The target was segment polarity protein dishevelled homolog DVL-1.

Target sequence: GPLGSDHSLNIVTVTLNMERHHFLGISIVGQSNDRGDGGIYIGSIMKGGAVAADGRIEPGDMLLQVNDVNFENMSNDDAVRVLREIVSQTGPISLTVAKATD

Starting minibinder: NDEGLSPDEKRELRKIRIPELRARIRELGKKDGSPEEYARAIERIRRALNLGDMKVTIVDKPQ

A model of the two together, with the target as the first chain:
């Protein structure tokens, strides 16, 4: 289960240096209300953005953390606000995702 | 029709359907499309899976 590392859960951390691309180039899917208990998932990944250029993150991956911010209990609106804030800052962006199984 | 579900029922439905949502989004990602076309396609998948309390938002776009 989610309590151990001996299951098929695949968690990857990607650090994007953001020097060659000034945008992540993604959409997300998440809960539209304030409860945020459904998770945040990568939707589309757009050519020309940092995420596409890196290539390790894929549509359907679950977004767990970006830099020091945990996304596991965040609504769609809050996640977008935080992501846009992080992108507006200077410096690398570290994303931790749970890969979609299959 | 998801308008008739309690908060707990909606949460349980999400648990059951999220793996399918993720798989279908991954398959969709193998196709070219504009951000808006992607958003509409994901919205159709969301509706087909009765996940009416979720939405799709573009975070940012490359220039």
């Amino acid at each position: 289960g989610p309590l151990g590392s001996d299951h098929s859960l695949n968690i990857v951390t990607v650090t994007l240096n953001m020097e060659r691309h000034h945008f992540l180039g993604i959409s997300i899917v998440g809960q539209s209300n304030d409860r945020g208990d459904g998770g945040i998932y990568i939707g589309s990944i757009m050519k020309g953005g940092a995420v596409a250029a890196d290539g390790r993150i894929e549509p359907g991956d679950m977004l767990l953390q970006v830099n020091d911010v945990n996304f596991e209990n965040m609504s769609n609106d809050d996640a977008v606000r935080v992501l846009r804030e992080i992108v507006s800052q200077t410096g690398p962006i570290s994303l931790t995702v749970a890969k979609a199984t299959d | 029709n998801d308008e008739g579900l309690s908060p707990d029922e909606k949460r349980e439905l999400r648990k059951i359907r999220i793996p399918e949502l993720r798989a279908r989004i991954r398959e969709l990602g193998k196709k070219d499309g504009s951000p808006e076309e992607y958003a509409r396609a994901i919205e159709r998948i969301r509706r087909a899976l009765n996940l009416g309390d979720m939405k799709v938002t573009i975070v940012d776009k490359p220039q």

Nothing was measured in the lab: every structure was computed, and each mutation's effect was judged from the predicted interface.

The first mutant had tyrosine in place of the binder's Asp53, a loop residue just before its strand, whose backbone hydrogen-bonded to both the backbone and side chain of target Ser32. It came out far behind in the prediction, and the starting design remained the parent sequence. Tyrosine kept only the bond between backbones. A bulky ring may fit poorly at this polar spot, but the contacts hardly explained so large a drop.

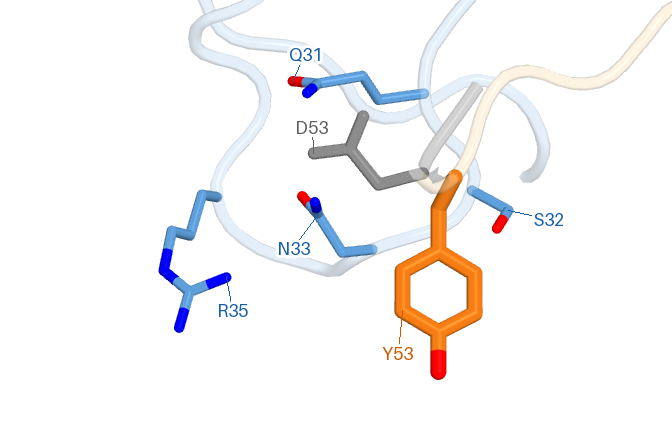
Tyrosine (orange) in place of binder Asp53 (gray), with target Gln31, Ser32, Asn33 and Arg35 in blue. Each close-up shows one of several predicted models, with close polar atoms joined by dashes; the text follows the consensus of the predictions, so the two can differ.

Leucine was tried in place of Ile25, which packed from the binder's first helix against target Gly43, Pro59 and Gly60. The mutation was predicted to strengthen binding and was carried forward. Leucine touched the same residues, while binder Arg14 gained a hydrogen bond to target Gln31 and binder Met54 reached target Val29. Leucine branches farther from the backbone and suits helices better than isoleucine, which may have helped the helix settle on this flat patch.

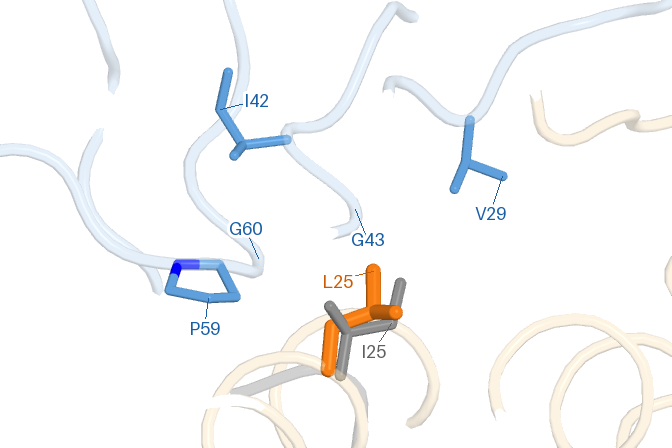
Leucine in place of binder Ile25, with target Val29, Gly43, Pro59 and Gly60.

In the binder's tail, glycine went in place of Lys61, which only grazed target Phe23 and Met46. The prediction hardly moved, and the parent sequence stayed. Glycine still brushed Phe23, while binder Ile58 and Pro62 lost their packing on Met46. Neither the lysine nor that packing seemed to contribute much.

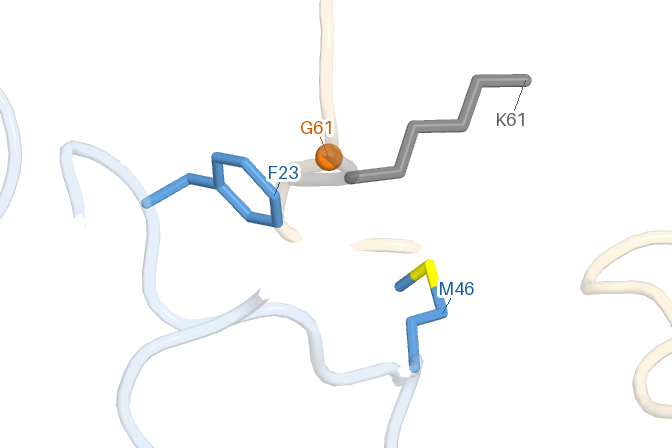
Glycine in place of binder Lys61, with target Phe23 and Met46.

One mutant combined lysine in place of Arg11 with tyrosine in place of Thr57. Arg11, in the first helix, formed a salt bridge with target Asp37 but lay near the like charge of target Arg35. Thr57, in the strand, paired with the backbone of target Ile28, hydrogen-bonded to Asn76 and packed on Val80. The pair underperformed in silico and was dropped. Lysine scarcely reached Asp37, and tyrosine kept the strand pairing, packed on Ile28 and Val80, and hydrogen-bonded to Asp77 instead of Asn76. The lost salt bridge or the ring's bulk could have been responsible.

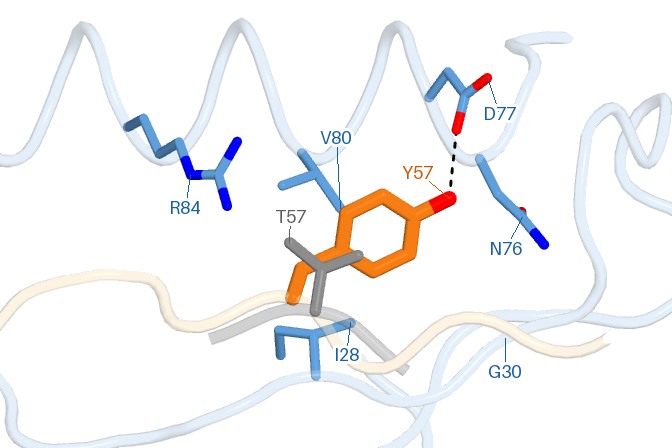
Tyrosine in place of binder Thr57, with target Ile28, Asn76, Asp77 and Val80.

Leucine was then put in place of Arg46, in the binder's second helix, where arginine had no lasting contact with the target. This was computed to be favorable, and the mutant became the parent sequence. Leucine packed on target Val29, already touched by binder Met54 and Val56. Replacing an idle charge with a nonpolar side chain probably extended the hydrophobic cluster around that valine.

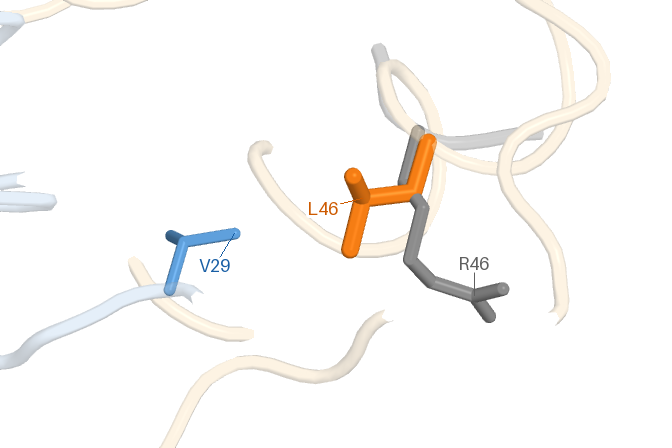
Leucine in place of binder Arg46, with target Val29.

The next mutation was serine in place of Gly52, in the loop leading to the binder's strand and without a steady target contact. It made no real difference in silico and was not kept. Serine found no partner either, and the loop apparently did not need glycine's flexibility.

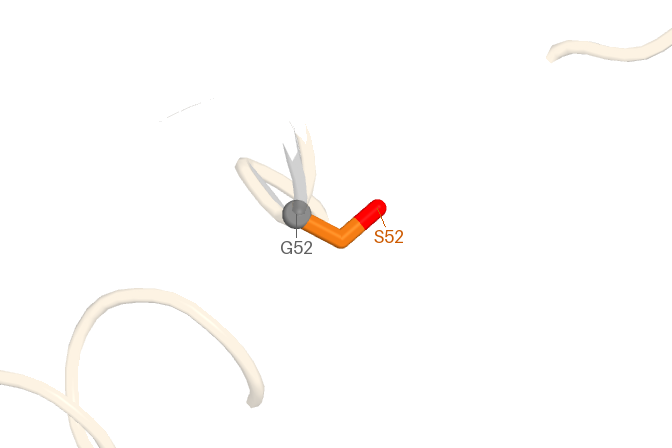
Serine in place of binder Gly52, with no target residue close enough to be drawn.

Glycine in place of Lys61 was tried again on the updated parent sequence, where the lysine still skimmed target Phe23 and Met46. Predicted binding was again about the same, so lysine stayed. Glycine just reached Phe23; elsewhere, binder Asp53 gained a hydrogen bond to target Gln31, and binder Asp60 lost one to target Ile26. The lysine side chain looked dispensable.

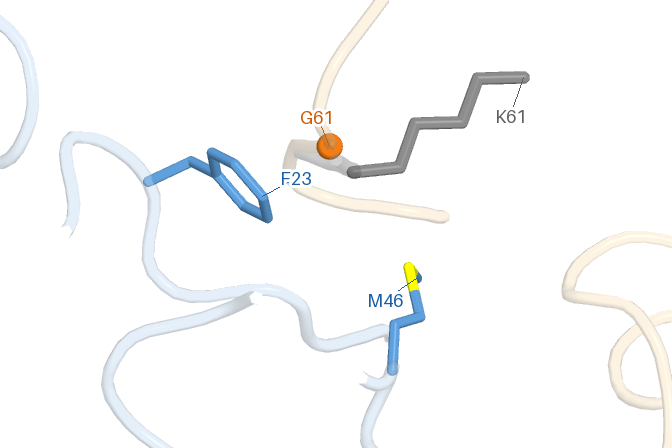
Glycine in place of binder Lys61, beside target Phe23 and Met46.

Glutamate went in place of Asp60, just past the binder's strand. The aspartate packed on target Phe23 and Leu24 and hydrogen-bonded to the backbone of Leu24, Gly25 and Ile26, much as a peptide's terminal carboxylate would. The mutant came out level in the prediction and was set aside. Glutamate kept the packing and the bonds to Leu24 and Gly25, suggesting that the loop could also accept a carboxylate on a longer arm.

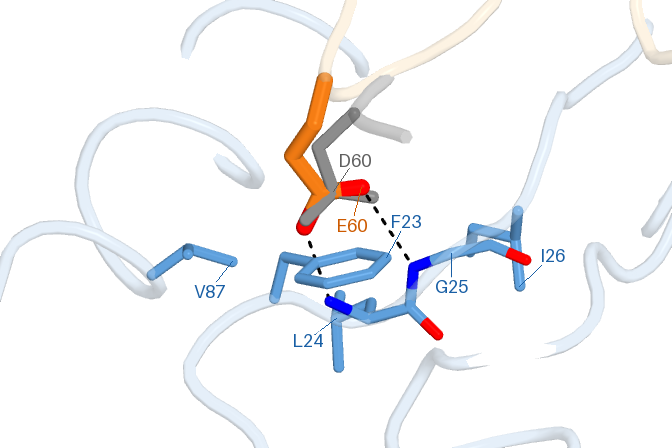
Glutamate in place of binder Asp60, with target Phe23, Leu24, Gly25 and Ile26.

Another mutant carried arginine in place of Lys15, a residue of the binder's first helix with no persistent target contact. The change was computed to be neutral and was not adopted. Arginine also stayed clear of the target, so the swap presumably just exchanged one positive charge for another.

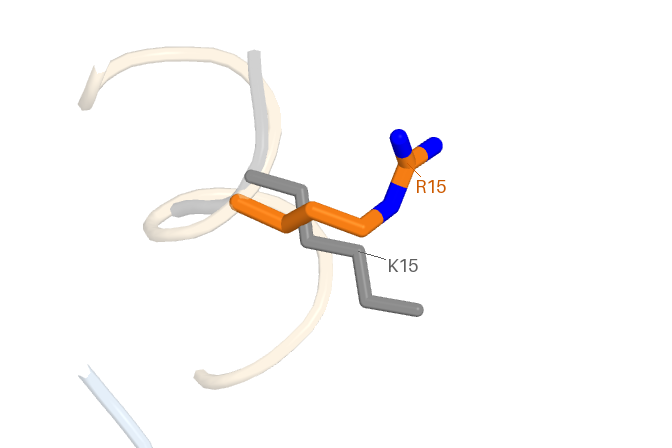
Arginine in place of binder Lys15, with no target residue near enough to be shown.

Lysine in place of Arg26 came together with asparagine in place of Thr57. From the first helix, Arg26 hydrogen-bonded to the backbone of target Ala100 and formed a salt bridge with Asp102, while Thr57 contacted target Ile28, Asn76 and Val80. Predicted binding was essentially unchanged, and the parent sequence stood. Lysine made only glancing contacts, whereas asparagine kept threonine's partners and added a hydrogen bond to Asp77. Either Arg26's bonds mattered little or the two mutations offset each other.

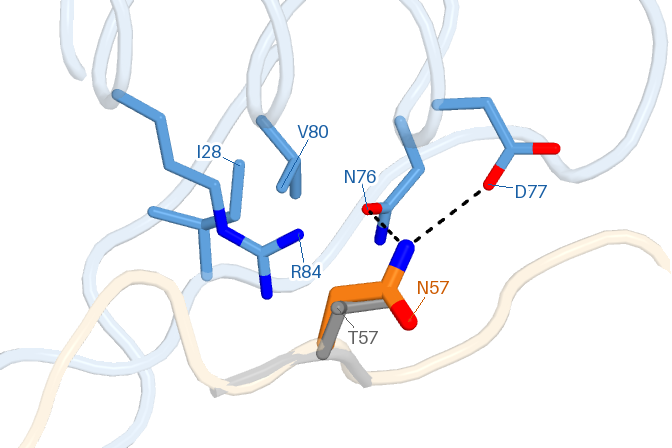
Asparagine in place of binder Thr57, with target Ile28, Asn76, Asp77 and Val80.

Tyrosine in place of Arg22 was paired with histidine in place of Lys55. Arg22, in the first helix, packed on target Tyr41, Gly60 and Ala100 and hydrogen-bonded to the backbone of Gly60, Ala98 and Lys99. Lys55, in the strand, paired with target Gly30, packed on Ser32 and Asn76, and formed a salt bridge with Asp77. Together the mutations were predicted to destabilize the complex, and they were discarded. Tyrosine kept the packing but none of the hydrogen bonds, and histidine traded the salt bridge for hydrogen bonds to Ser32 and Asn76. Arginine is well suited to gathering backbone carbonyls, and lysine to meeting an aspartate, so either loss could explain the result.

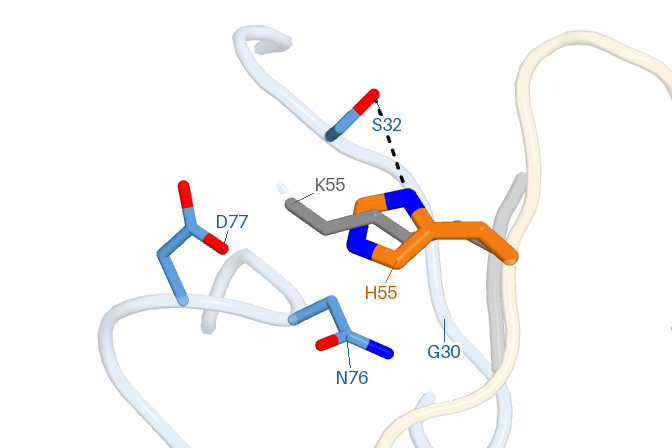
Histidine in place of binder Lys55, with target Gly30, Ser32, Asn76 and Asp77.

Within the binder's strand, isoleucine went in place of Val56, which rested on target Val29. The mutant performed like the parent sequence in silico and was not retained. Isoleucine also reached target Ser27, but both side chains are branched, nonpolar and comfortable in strands, and the extra methyl group evidently added little.

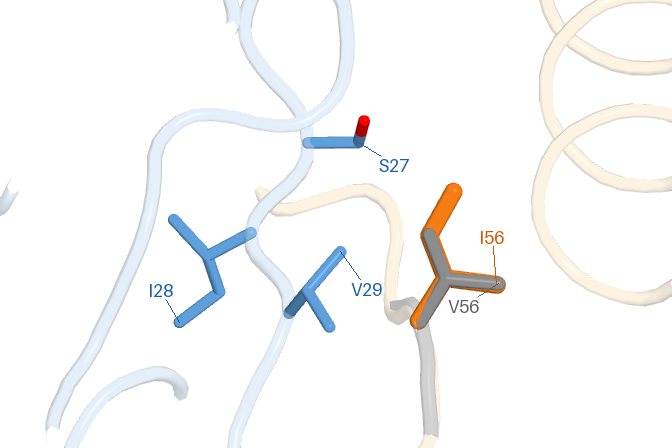
Isoleucine in place of binder Val56, with target Ser27, Ile28 and Val29.

Leucine in place of Thr57 removed the binder's hydroxyl from beside target Asn76, at a position that also touched Ile28 and Val80. The computed effect was negligible, and threonine stayed. Leucine preserved the backbone pairing with Ile28 and packed on Asn76, Asp77 and Val80. The hydroxyl's hydrogen bond therefore seemed replaceable by packing.

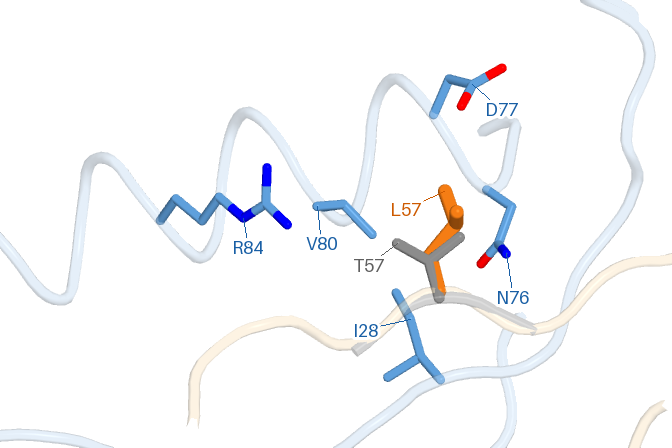
Leucine in place of binder Thr57, with target Ile28, Asn76, Asp77 and Val80.

A mutant spanning both binder helices had phenylalanine in place of Leu25 and threonine in place of Ile42. Both original residues packed on target Gly43, and Leu25 also covered Pro59 and Gly60. The combination was predicted to weaken binding sharply and was rejected. Phenylalanine kept leucine's contacts and added target Val29, while threonine lost Gly43 and only brushed Val29. The ring may have crowded the helices, or the smaller, polar threonine may have left a hole in the nonpolar patch; the two effects could not be separated.

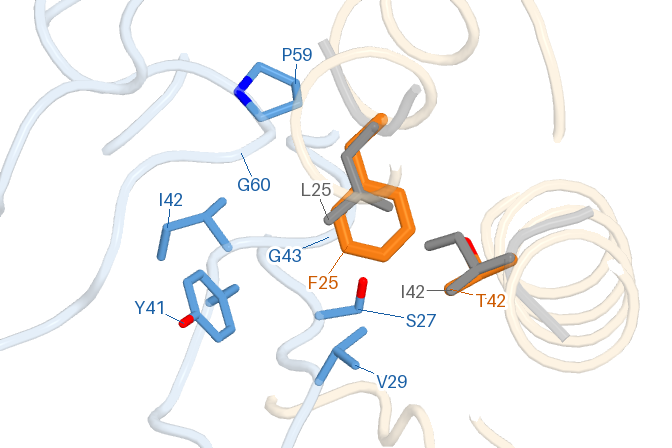
Phenylalanine in place of binder Leu25 and threonine in place of Ile42, with target Val29, Gly43, Pro59 and Gly60.

Histidine in place of Met54 was combined with methionine in place of Thr57, both in the binder's strand. Met54 lay on target Val29, Gly30 and Tyr41, and Thr57 met Ile28, Asn76 and Val80. The prediction showed neither gain nor loss, leaving the parent sequence as it was. Histidine exchanged Tyr41 for Gln31, and methionine kept Ile28 and Val80, so both positions appeared tolerant. Binder Asp53 also lost its bond to the side chain of target Ser32, suggesting that the same loss alone did not account for the earlier tyrosine result at position 53.

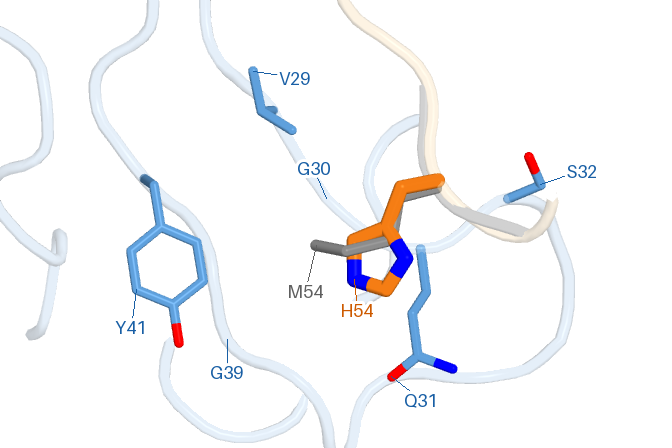
Histidine in place of binder Met54, with target Val29, Gly30, Gln31 and Tyr41.

Isoleucine in place of Arg26 accompanied tryptophan in place of Asp60. Binder Arg26 bonded to target Ala100 and Asp102, and binder Asp60 to the target backbone from Leu24 to Ile26. This mutant came out behind in the prediction and was not kept. Isoleucine barely reached Pro59 and Ala100, and tryptophan packed on Phe23 with none of aspartate's hydrogen bonds. Since Arg26's bonds had been lost before without a net penalty, the missing carboxylate was the likelier cause, though it was not tested alone.

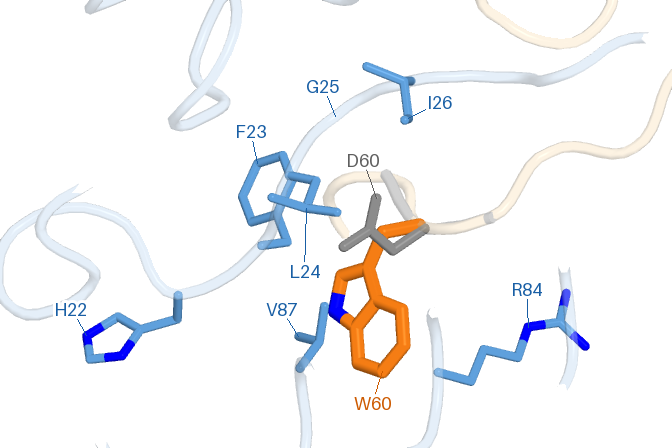
Tryptophan in place of binder Asp60, with target Phe23, Leu24, Gly25 and Ile26.

Alanine in place of Pro19 was tried with lysine in place of Tyr38. Pro19, in the binder's first helix, had no steady target contact, and Tyr38, in the second, packed on target Ser44. The mutant outperformed the parent sequence in silico, and both mutations were kept. Alanine remained out of contact and lysine still packed on Ser44, while the salt bridges from binder Arg14 to target Asp37 and from binder Asp32 to target Lys47 disappeared. The contacts did not explain the gain. Removing a proline may have steadied the helix, but neither mutation could be credited alone.

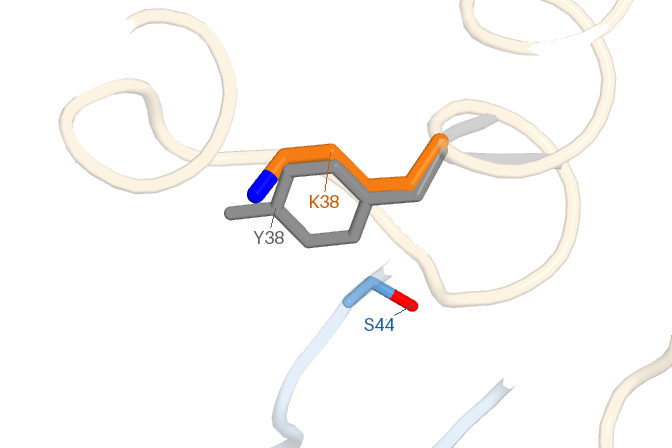
Lysine in place of binder Tyr38, with target Ser44.

That mutant was the best design overall. With Ala19, Leu25, Lys38 and Leu46, it came out far ahead of the starting design in the prediction, and its interface was modelled with confidence.

Final sequence: NDEGLSPDEKRELRKIRIAELRARLRELGKKDGSPEEKARAIERILRALNLGDMKVTIVDKPQ

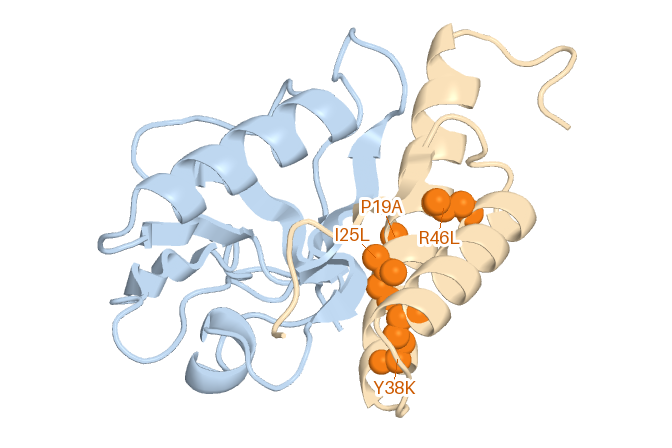
The final complex, with the target pale blue, the binder pale orange and the side chains that differ from the start as orange spheres.

The predictions favored a binder whose residues 53 to 59 paired with the target backbone at Ser32, Gly30, Ile28 and Ile26. Binder Val59, never varied, supplied nonpolar packing against target Ile26, Ile28 and Leu83. Beside it, position 60 appeared to want a carboxylate, aspartate or glutamate, for the target's Leu24 to Ile26 backbone. From the helices, the predictions favored medium-sized aliphatic side chains over target Val29, Gly43 and Pro59: leucine at 25 and 46, with isoleucine retained at 42. They also supported keeping Asp53, Arg22 for the target's backbone carbonyls and Lys55 for target Asp77, although those last two were only changed together.

Binder positions 15, 52, 54, 56, 57 and 61 allowed some substitution without a predicted gain, and the salt bridges to target Asp37 and Lys47 from binder Arg14 and Asp32 looked expendable. The main thing the predictions disfavored was a large aromatic ring at the interface. Tyrosine at 53 was strongly unfavorable on its own, and mutants with such rings at 22, 25, 57 or 60 all fell behind, though each carried a second mutation that may have been responsible.